Editing a nanobody against an AtuA-like ferredoxin-fold protein

The target is a bacterial AtuA-like ferredoxin-fold domain-containing protein.

Target sequence: MLLHDIAHCRAGDKGDTSTLSLFPHRDEDYDLLVREVTADRVREHLAVRGEVRRWELPNLRALQFTCHRALEGGVTTSLALDTHGKTLSSRLLAMRL

Starting nanobody, numbered sequentially along its chain: QVQLQESGGGLVQAGGSLRLSCAASRSGSSILMMNWYRQPPGMQRELVATIFDDGGTNYADSVKGRFTISRDRARNTVYLQMNSLKPEDTGVYYCNALALSLRTRDIEDYWGQGTQVTVSS

Here is the predicted structure of the unmutated complex.
Amino acid sequence: MLLHDIAHCRAGDKGDTSTLSLFPHRDEDYDLLVREVTADRVREHLAVRGEVRRWELPNLRALQFTCHRALEGGVTTSLALDTHGKTLSSRLLAMRL
Amino acid sequence: QVQLQESGGGLVQAGGSLRLSCAASRSGSSILMMNWYRQPPGMQRELVATIFDDGGTNYADSVKGRFTISRDRARNTVYLQMNSLKPEDTGVYYCNALALSLRTRDIEDYWGQGTQVTVSS
């Protein structure tokens, strides 16, 4: 089962931080997302070099992530930082649960 | 920090319209999304509509096609246009903002005080 089968995601950039907001398609799948879509798993799946943090937002039935972009000195980091969140959200939703 | 103030509530006949406003002021925080919630009498607070920083929107099924969330970036104000109102739409409407602290990178949410909407049959 792929994450996009049960959730949608929006991404954004706020300075050196990429943001991801993850919402279940159905309210009953929120607890599954809380259990399976951890900050560590997001960090590994997206190959984020900096810190990834997660907040549970039960009033929204959402998980909010922040992904720190490493202060960079190389070309590969720049390519990852040029992802405008749209690419990050699509990449996140490709996670197999 | 974010401060939110709602306005525009009131009494309206079924089938009528209202527009709610939520004025935001912020210091040291970047808003990720703005939400409208409502609390019907004797019930728990429920999400009504969301507007994301990129302009995308999302709605509860019960209000789709009747309510529209929008934003005036210059005035830092979010609106909820409510059309074809029903008695079931009665409740206290709250504005909510999810924000990123630019210094600490913490995610915080902020609430307004609420505005009463009453739809009479």
């Amino acid at each position: 089962m792929l994450l996009h089968d049960i959730a949608h995601c929006r991404a954004g950039d706020k300075g050196d931080t990429s943001t991801l907001s993850l919402f279940p398609h159905r309210d009953e799948d929120y607890d599954l997302l809380v259990r399976e879509v951890t900050a560590d798993r997001v960090r590994e799946h997206l190959a984020v070099r900096g810190e990834v943090r997660r907040w549970e937002l039960p009033n929204l039935r959402a998980l909010q992530f922040t992904c720190h972009r490493a202060l960079e000195g190389g070309v590969t980091t720049s390519l990852a930082l040029d992802t405008h969140g749209k690419t990050l959200s699509s990449r996140l939703l490709a996670m197999r649960l | 920090q974010v401060q939110l103030q709602e306005s525009g509530g009131g009494l309206v006949q079924a089938g009528g319209s209202l527009r709610l406003s939520c004025a935001a002021s912020r210091s040291g925080s970047s808003i990720l999304m703005m939400n409208w919630y409502r609390q019907p009498p004797g019930m728990q607070r429920e999400l009504v509509a969301t507007i994301f920083d990129d302009g995308g929107t999302n709605y509860a099924d019960s209000v789709k096609g009747r309510f529209t969330i929008s934003r005036d970036r210059a005035r830092n104000t979010v609106y909820l246009q409510m059309n074809s109102l029903k008695p079931e739409d009665t409740g206290v409407y709250y504005c909510n903002a999810l924000a990123l602290s630019l210094r600490t990178r913490d995610i915080e949410d902020y609430w307004g005080q609420g505005t009463q909407v009453t739809v009479s049959s």

All structures and outcomes here are computed predictions, untested by experiment.

Problem 1. The starting nanobody is the first reference. Its Asp54 in CDR2 forms a salt bridge with target Arg10, while its Arg105 in CDR3 pairs with target Asp16 and hydrogen-bonds to His68. What do Asp54Phe and Arg105Lys do?

Solution. The calculation strongly disfavors the pair, so the reference stays. No reliable binding arrangement emerges. Lysine keeps its position's charge, whereas phenylalanine cannot form the Arg10 salt bridge, making that loss the likelier cause.

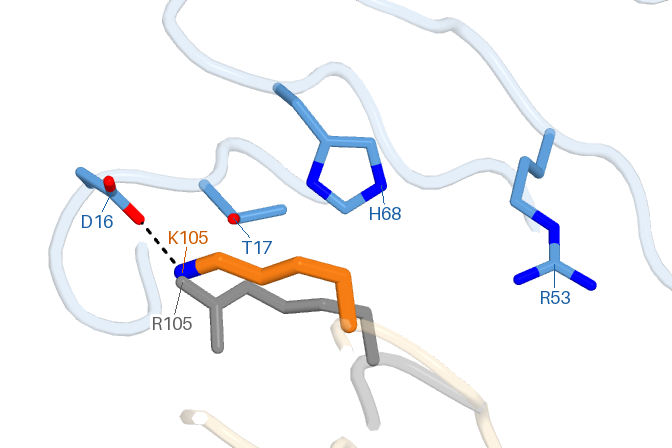
Arg105Lys is shown near target Asp16, Thr17, Arg53 and His68, with the old side chain gray, the new one orange and target residues blue. In every panel, a dashed line is a polar contact in that particular model; the text follows the consensus of the predictions, so the two can differ.

Problem 2. Binder Ile31 in CDR1 makes a backbone hydrogen bond to target Lys14, and Leu100 in CDR3 rests against target Lys14 and Thr17. How do Ile31Val and Leu100Ile fare?

Solution. Predicted affinity falls, and both edits are dropped. Val31 only grazes Lys14, Ile100 shifts to target Thr66, and binder Met33 loses its packing against target Phe23. Even conservative changes in shape seem able to unsettle these loops.

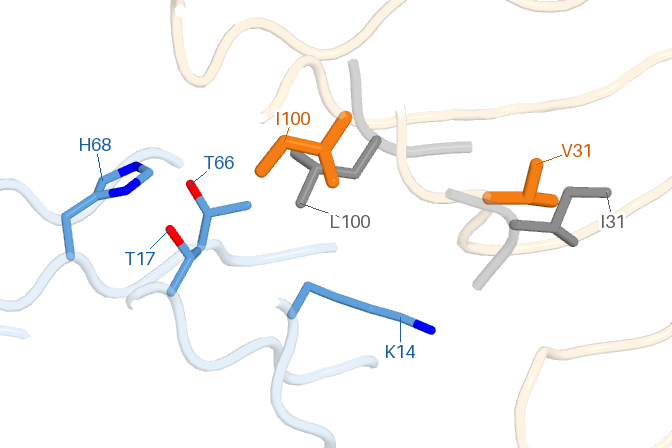
Leu100Ile and Ile31Val appear with target Lys14, Thr17, Thr66 and His68.

Problem 3. Leu100Thr changes the leucine against target Lys14 and Thr17, and Arg105Glu reverses the charge facing target Asp16. What follows?

Solution. This step is predicted to be very damaging and is discarded. The binder cannot be placed with confidence. Threonine offers less nonpolar surface, and glutamate may repel Asp16, so either could contribute.

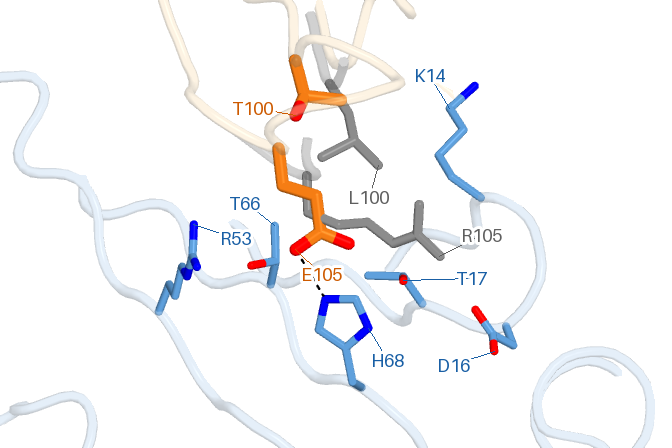
Arg105Glu and Leu100Thr are drawn among target residues including Lys14, Asp16 and Thr17.

Problem 4. Binder Asn35 in CDR1 lightly brushes target Leu60, and Leu98 in CDR3 lies against target Leu57 and Gln64. What is the effect of Asn35Ser with Leu98Ile?

Solution. The predicted effect is positive, and this design becomes the reference. Ser35 still only brushes Leu60, while Ile98 contacts Leu57 and Leu60. Trading a polar neighbor for a leucine plausibly improves hydrophobic packing, though neither edit is tested alone.

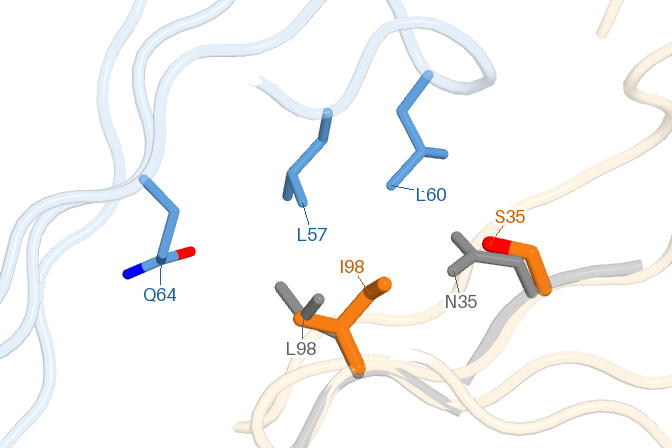
Leu98Ile and Asn35Ser appear beside target Leu57, Leu60 and Gln64.

Problem 5. Binder Met33 in CDR1 now skims target Ser21, Phe23, Leu60 and Gln64. Asp106 in CDR3 forms a salt bridge with target Arg53 and leans on Trp55. How do Met33Gln and Asp106Ile compare?

Solution. The variant is a much poorer predicted binder and is set aside. Its contacts are uncertain, but isoleucine cannot balance the charge of Arg53, and glutamine may suit the Phe23 ring less than methionine does.

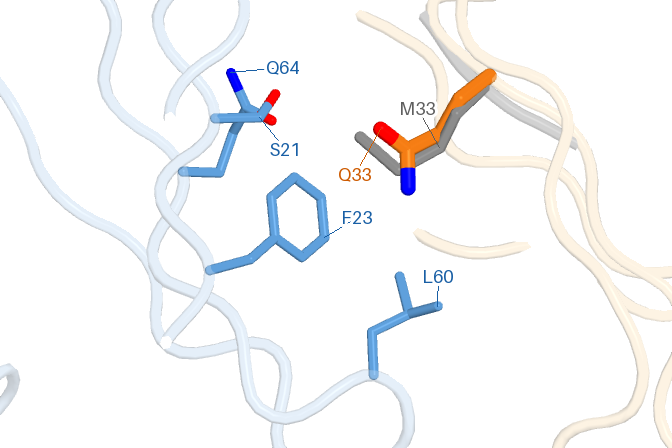
Met33Gln is laid onto the reference pose near target Ser21, Phe23, Leu60 and Gln64.

Problem 6. Ser35Ala removes a hydroxyl near target Leu60, and Leu100Trp enlarges the side chain against target Lys14 and Thr17. Which way does the prediction move?

Solution. Predicted affinity falls sharply, leaving the reference unchanged. No dependable complex is found. Tryptophan may be too bulky for the space leucine occupies, although the alanine could also matter.

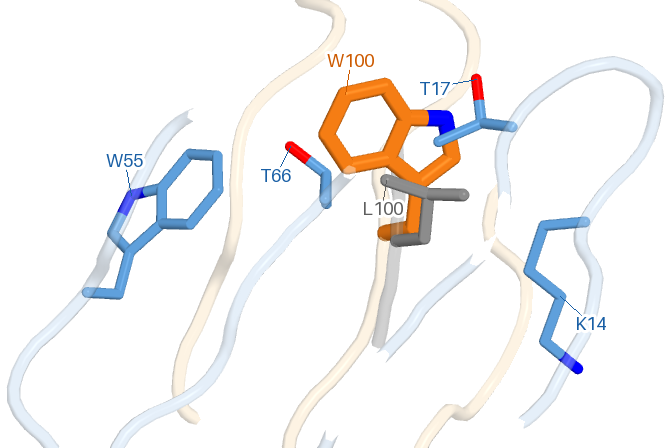
Leu100Trp is shown with target Lys14, Thr17, Trp55 and Thr66.

Problem 7. Binder Leu32 in CDR1 sits against target Thr19 and Gln64, and binder Asp106 pairs with target Arg53. What happens with Leu32Phe and Asp106Arg?

Solution. The pair is heavily disfavored and is not kept. With the binder's placement unresolved, the reasons are inferred: arginine would face another positive charge at Arg53, and a rigid ring may crowd Thr19 and Gln64.

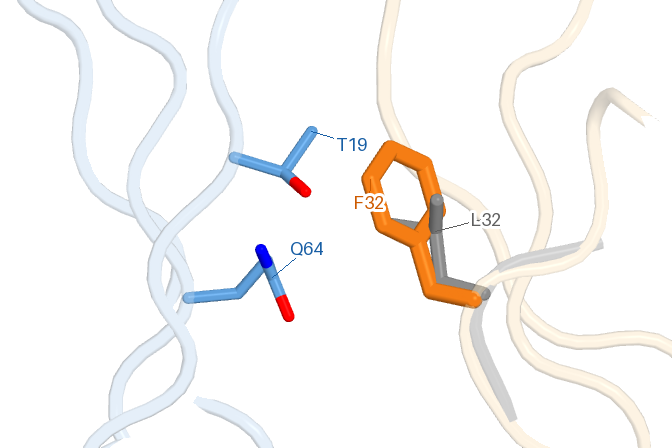
Leu32Phe is overlaid on the reference pose beside target Thr19 and Gln64.

Problem 8. Binder Ser30 in CDR1 touches target Lys14, and binder Asp54 pairs with target Arg10. What do Ser30Pro and Asp54Tyr bring?

Solution. The predicted effect is strongly negative, so the reference stands. No trustworthy geometry results. As in step 1, an aromatic ring replaces the charge partner of Arg10, a plausible cost, and proline may also constrain CDR1 unfavorably.

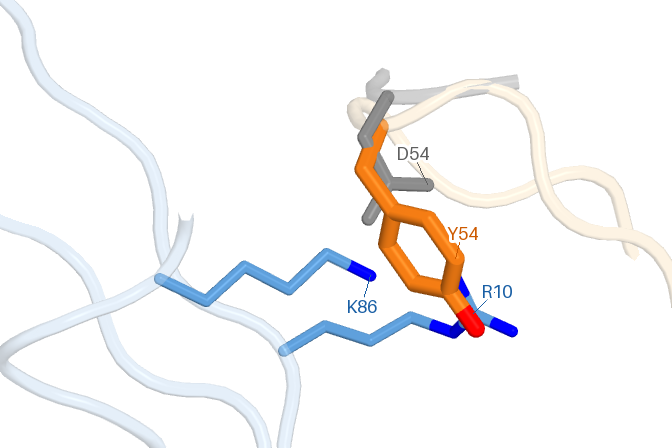
Asp54Tyr is laid onto the reference pose near target Arg10 and Lys86.

Problem 9. Binder Leu100 contacts target Lys14 and Thr17, while binder Arg105 pairs with target Asp16 and now hydrogen-bonds to Thr17. How do Leu100Ser and Arg105Gln perform?

Solution. Together they give a far poorer predicted binder, and neither is retained. The new interface is undetermined. Serine probably gives up leucine's packing, though its effect cannot be separated from that of glutamine.

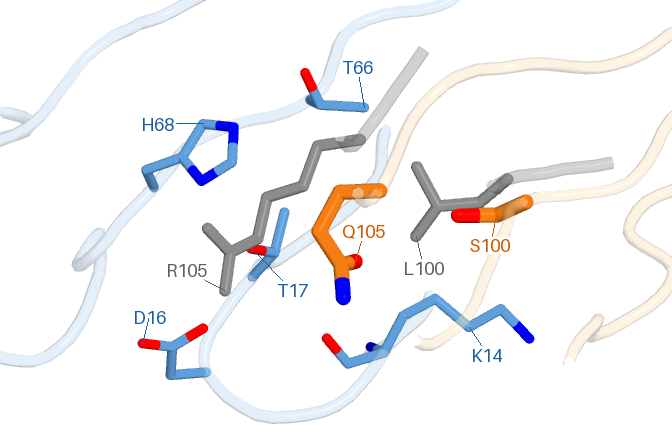
Arg105Gln and Leu100Ser appear with target residues including Lys14, Asp16 and Thr17.

Problem 10. Ser30Arg lengthens the side chain touching target Lys14, and Arg105Gly removes the one reaching target Asp16 and Thr17. What is the result?

Solution. The step is predicted to be severely damaging, and the reference holds. Arg30 lies against Lys14, bringing like charges together, while Gly105 makes only faint contact with target Arg53, Trp55 and Thr66. Repulsion and a looser CDR3 are both possible causes.

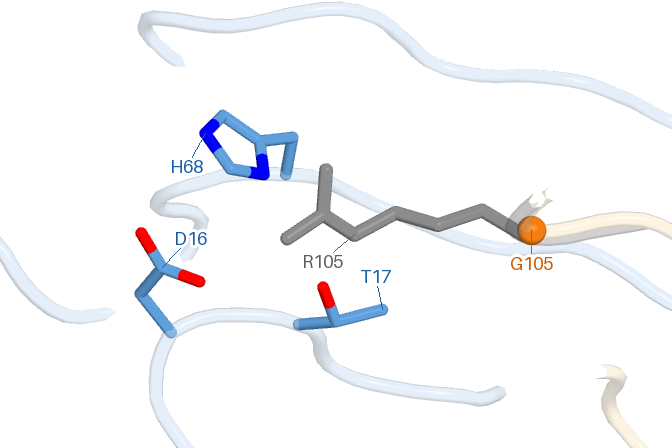
Arg105Gly is drawn with target Asp16, Thr17 and His68.

Problem 11. Ser30Phe places a ring at the position beside target Lys14, and Arg105Thr shortens the partner of target Asp16 and Thr17. How does this pair fare?

Solution. Predicted affinity rises, and both edits enter the reference. Phe30 rests against Lys14, while Thr105 merely grazes target Thr17, Arg53, Trp55 and Thr66. The Asp16 salt bridge is therefore dispensable in this combination. The uncharged ring may cover lysine's hydrocarbon stem, and branched threonine may steady the loop, but the gain cannot be assigned to either alone.

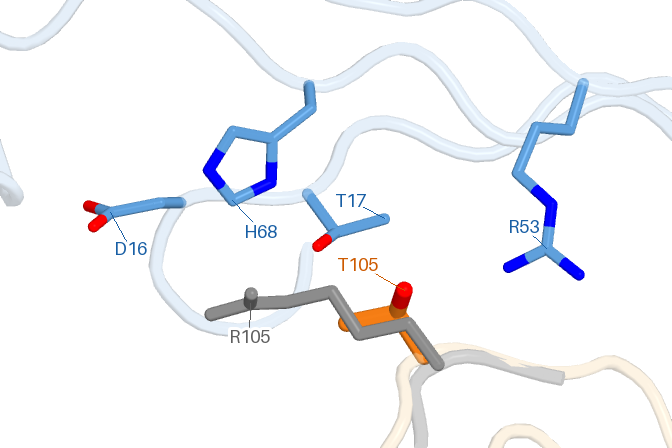
Arg105Thr is shown near target Asp16, Thr17, Arg53 and His68.

Problem 12. Binder Ile98 nestles against target Leu57 and Leu60, and binder Thr105 skims target Thr17, Arg53, Trp55 and Thr66. What comes of Ile98Asn and Thr105Gly?

Solution. The calculation disfavors them by a wide margin, and they are dropped. No clear binding mode appears. A polar amide probably matches the leucines poorly, and glycine may make CDR3 too flexible.

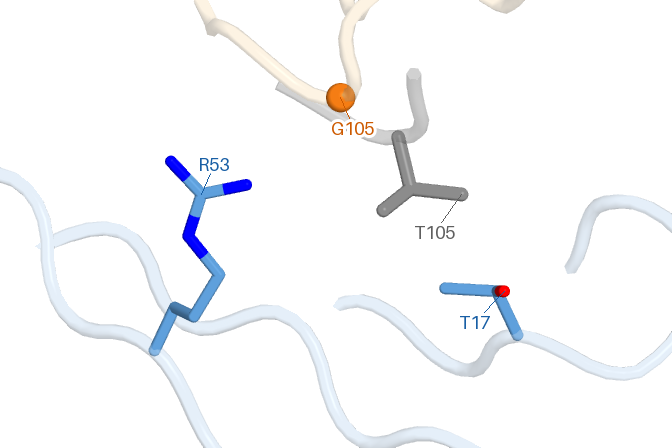
Thr105Gly appears beside target Thr17 and Arg53.

Problem 13. In CDR2, Thr50 just reaches target Leu60, and Asp54 pairs with target Arg10. What do Thr50Lys and Asp54Ser change?

Solution. Predicted affinity falls steeply, so the reference remains. The nanobody sits differently, with Lys50 brushing target Asn59 and Ser54 contacting target Arg26 and hydrogen-bonding to Asp27. Losing the Arg10 salt bridge, or adding a long charged chain near Leu60, may displace it.

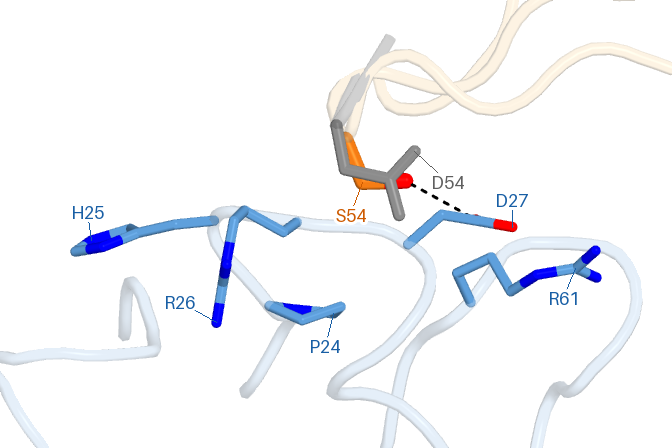
Asp54Ser is shown near target Pro24, His25, Arg26, Asp27 and Arg61, with the old binder laid onto the new pose.

Problem 14. Phe52 in CDR2 lies against target Arg10 and Phe23, and binder Ile98 against target Leu57 and Leu60. How do Phe52Tyr and Ile98Asp do?

Solution. The predicted effect is large and negative, and neither edit is carried forward. The modelled contacts are unreliable. Burying a charge against leucines is the likelier difficulty, although tyrosine's added hydroxyl may also fit badly.

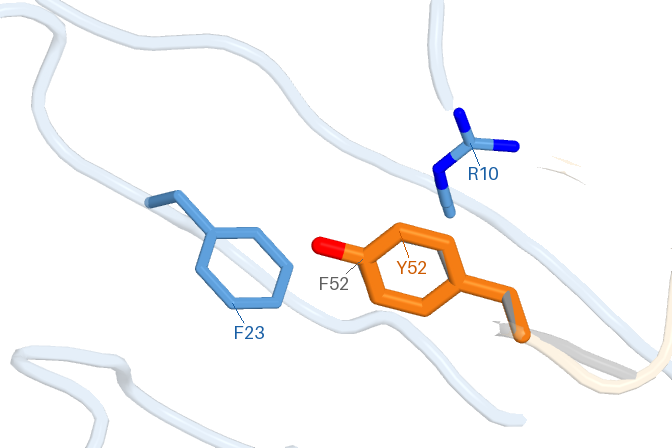
Phe52Tyr is overlaid on the reference pose with target Arg10 and Phe23.

Problem 15. In CDR3, Leu100 touches target Lys14 and Thr17, and Ile107 fits against target Trp55, Gln64 and Thr66. What follows from Leu100Ile and Ile107Phe?

Solution. This is a much poorer predicted binder, and the reference is kept. No convincing placement emerges. Both edits preserve hydrophobic character, which suggests that size and branching matter here.

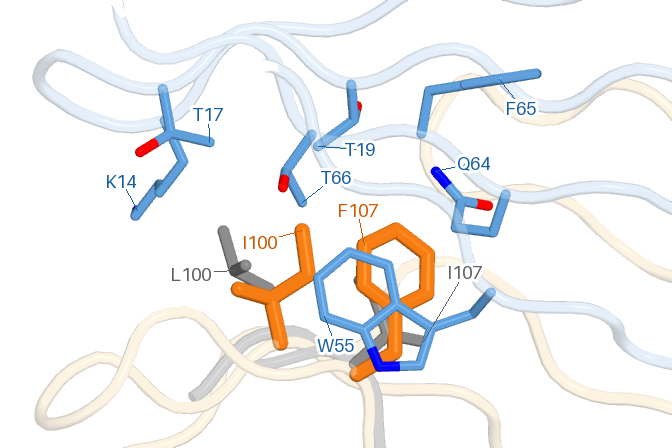
Ile107Phe and Leu100Ile are laid onto the reference pose among target residues including Lys14, Thr17, Trp55, Gln64 and Thr66.

Problem 16. Thr105Ser trims the residue grazing target Thr17, Arg53, Trp55 and Thr66, and Asp106Gln neutralizes the salt-bridge partner of Arg53. What is predicted?

Solution. The calculation strongly disfavors the pair, which is discarded. How the variant would sit is unclear. The missing negative charge is a likely cause, in line with steps 5 and 7, though position 106 is never edited alone.

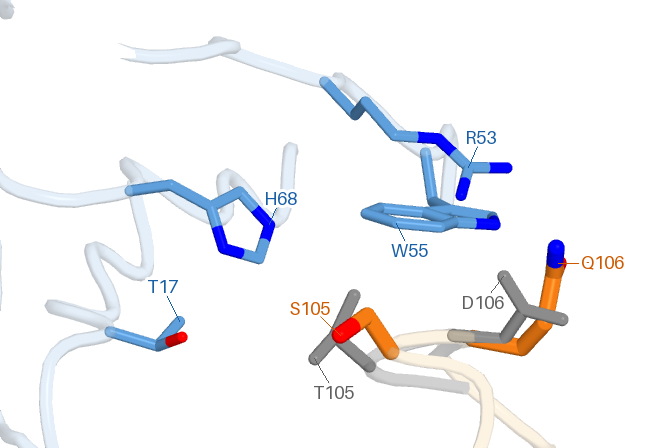
Thr105Ser and Asp106Gln appear with target Thr17, Arg53, Trp55 and His68.

The best design overall is the reference from step 11, carrying Ser30Phe, Asn35Ser, Leu98Ile and Arg105Thr. It is a far better predicted binder than the start, and its interface is modelled with confidence.

Final sequence: QVQLQESGGGLVQAGGSLRLSCAASRSGSFILMMSWYRQPPGMQRELVATIFDDGGTNYADSVKGRFTISRDRARNTVYLQMNSLKPEDTGVYYCNAIALSLRTTDIEDYWGQGTQVTVSS

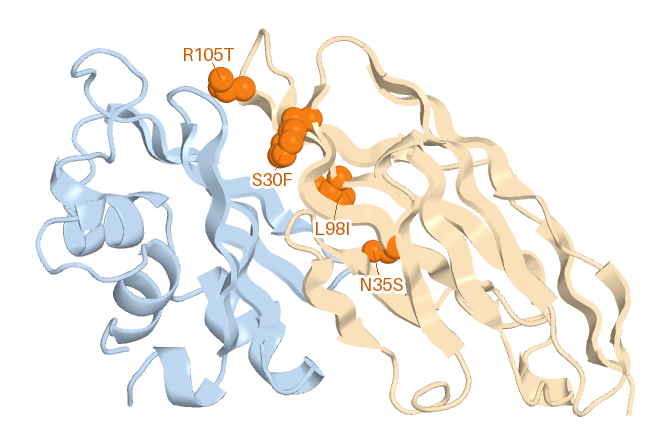
The whole final complex is shown with the target pale blue, the binder pale orange and side chains that differ from the start as orange spheres.

Against this target, the predictions favor close nonpolar packing together with acidic residues at binder positions 54 and 106, facing target Arg10 and Arg53. In CDR3 they favor Ile98 against target Leu57 and Leu60, Leu100 against target Lys14 and Thr17, and Ile107 against target Trp55, Gln64 and Thr66. Binder Phe30 and Leu102 also cover Lys14, while the small polar binder residues Ser35 and Thr105 accompany the gains with little direct contact.

The remaining packing comes from binder Leu32 on target Thr19 and Gln64, binder Met33 on target Phe23, binder Phe52 on target Arg10 and Phe23, and framework Tyr37 and Leu47 on target Asn59 and Leu60, respectively.

Because the edits come in pairs, single-position lessons remain inferences. With that caution, the predictions argue against removing either acid, placing a positive charge beside Lys14, putting polar side chains at binder positions 98 or 100, using glycine at 105, and enlarging or reshaping binder Leu32, Leu100 or Ile107.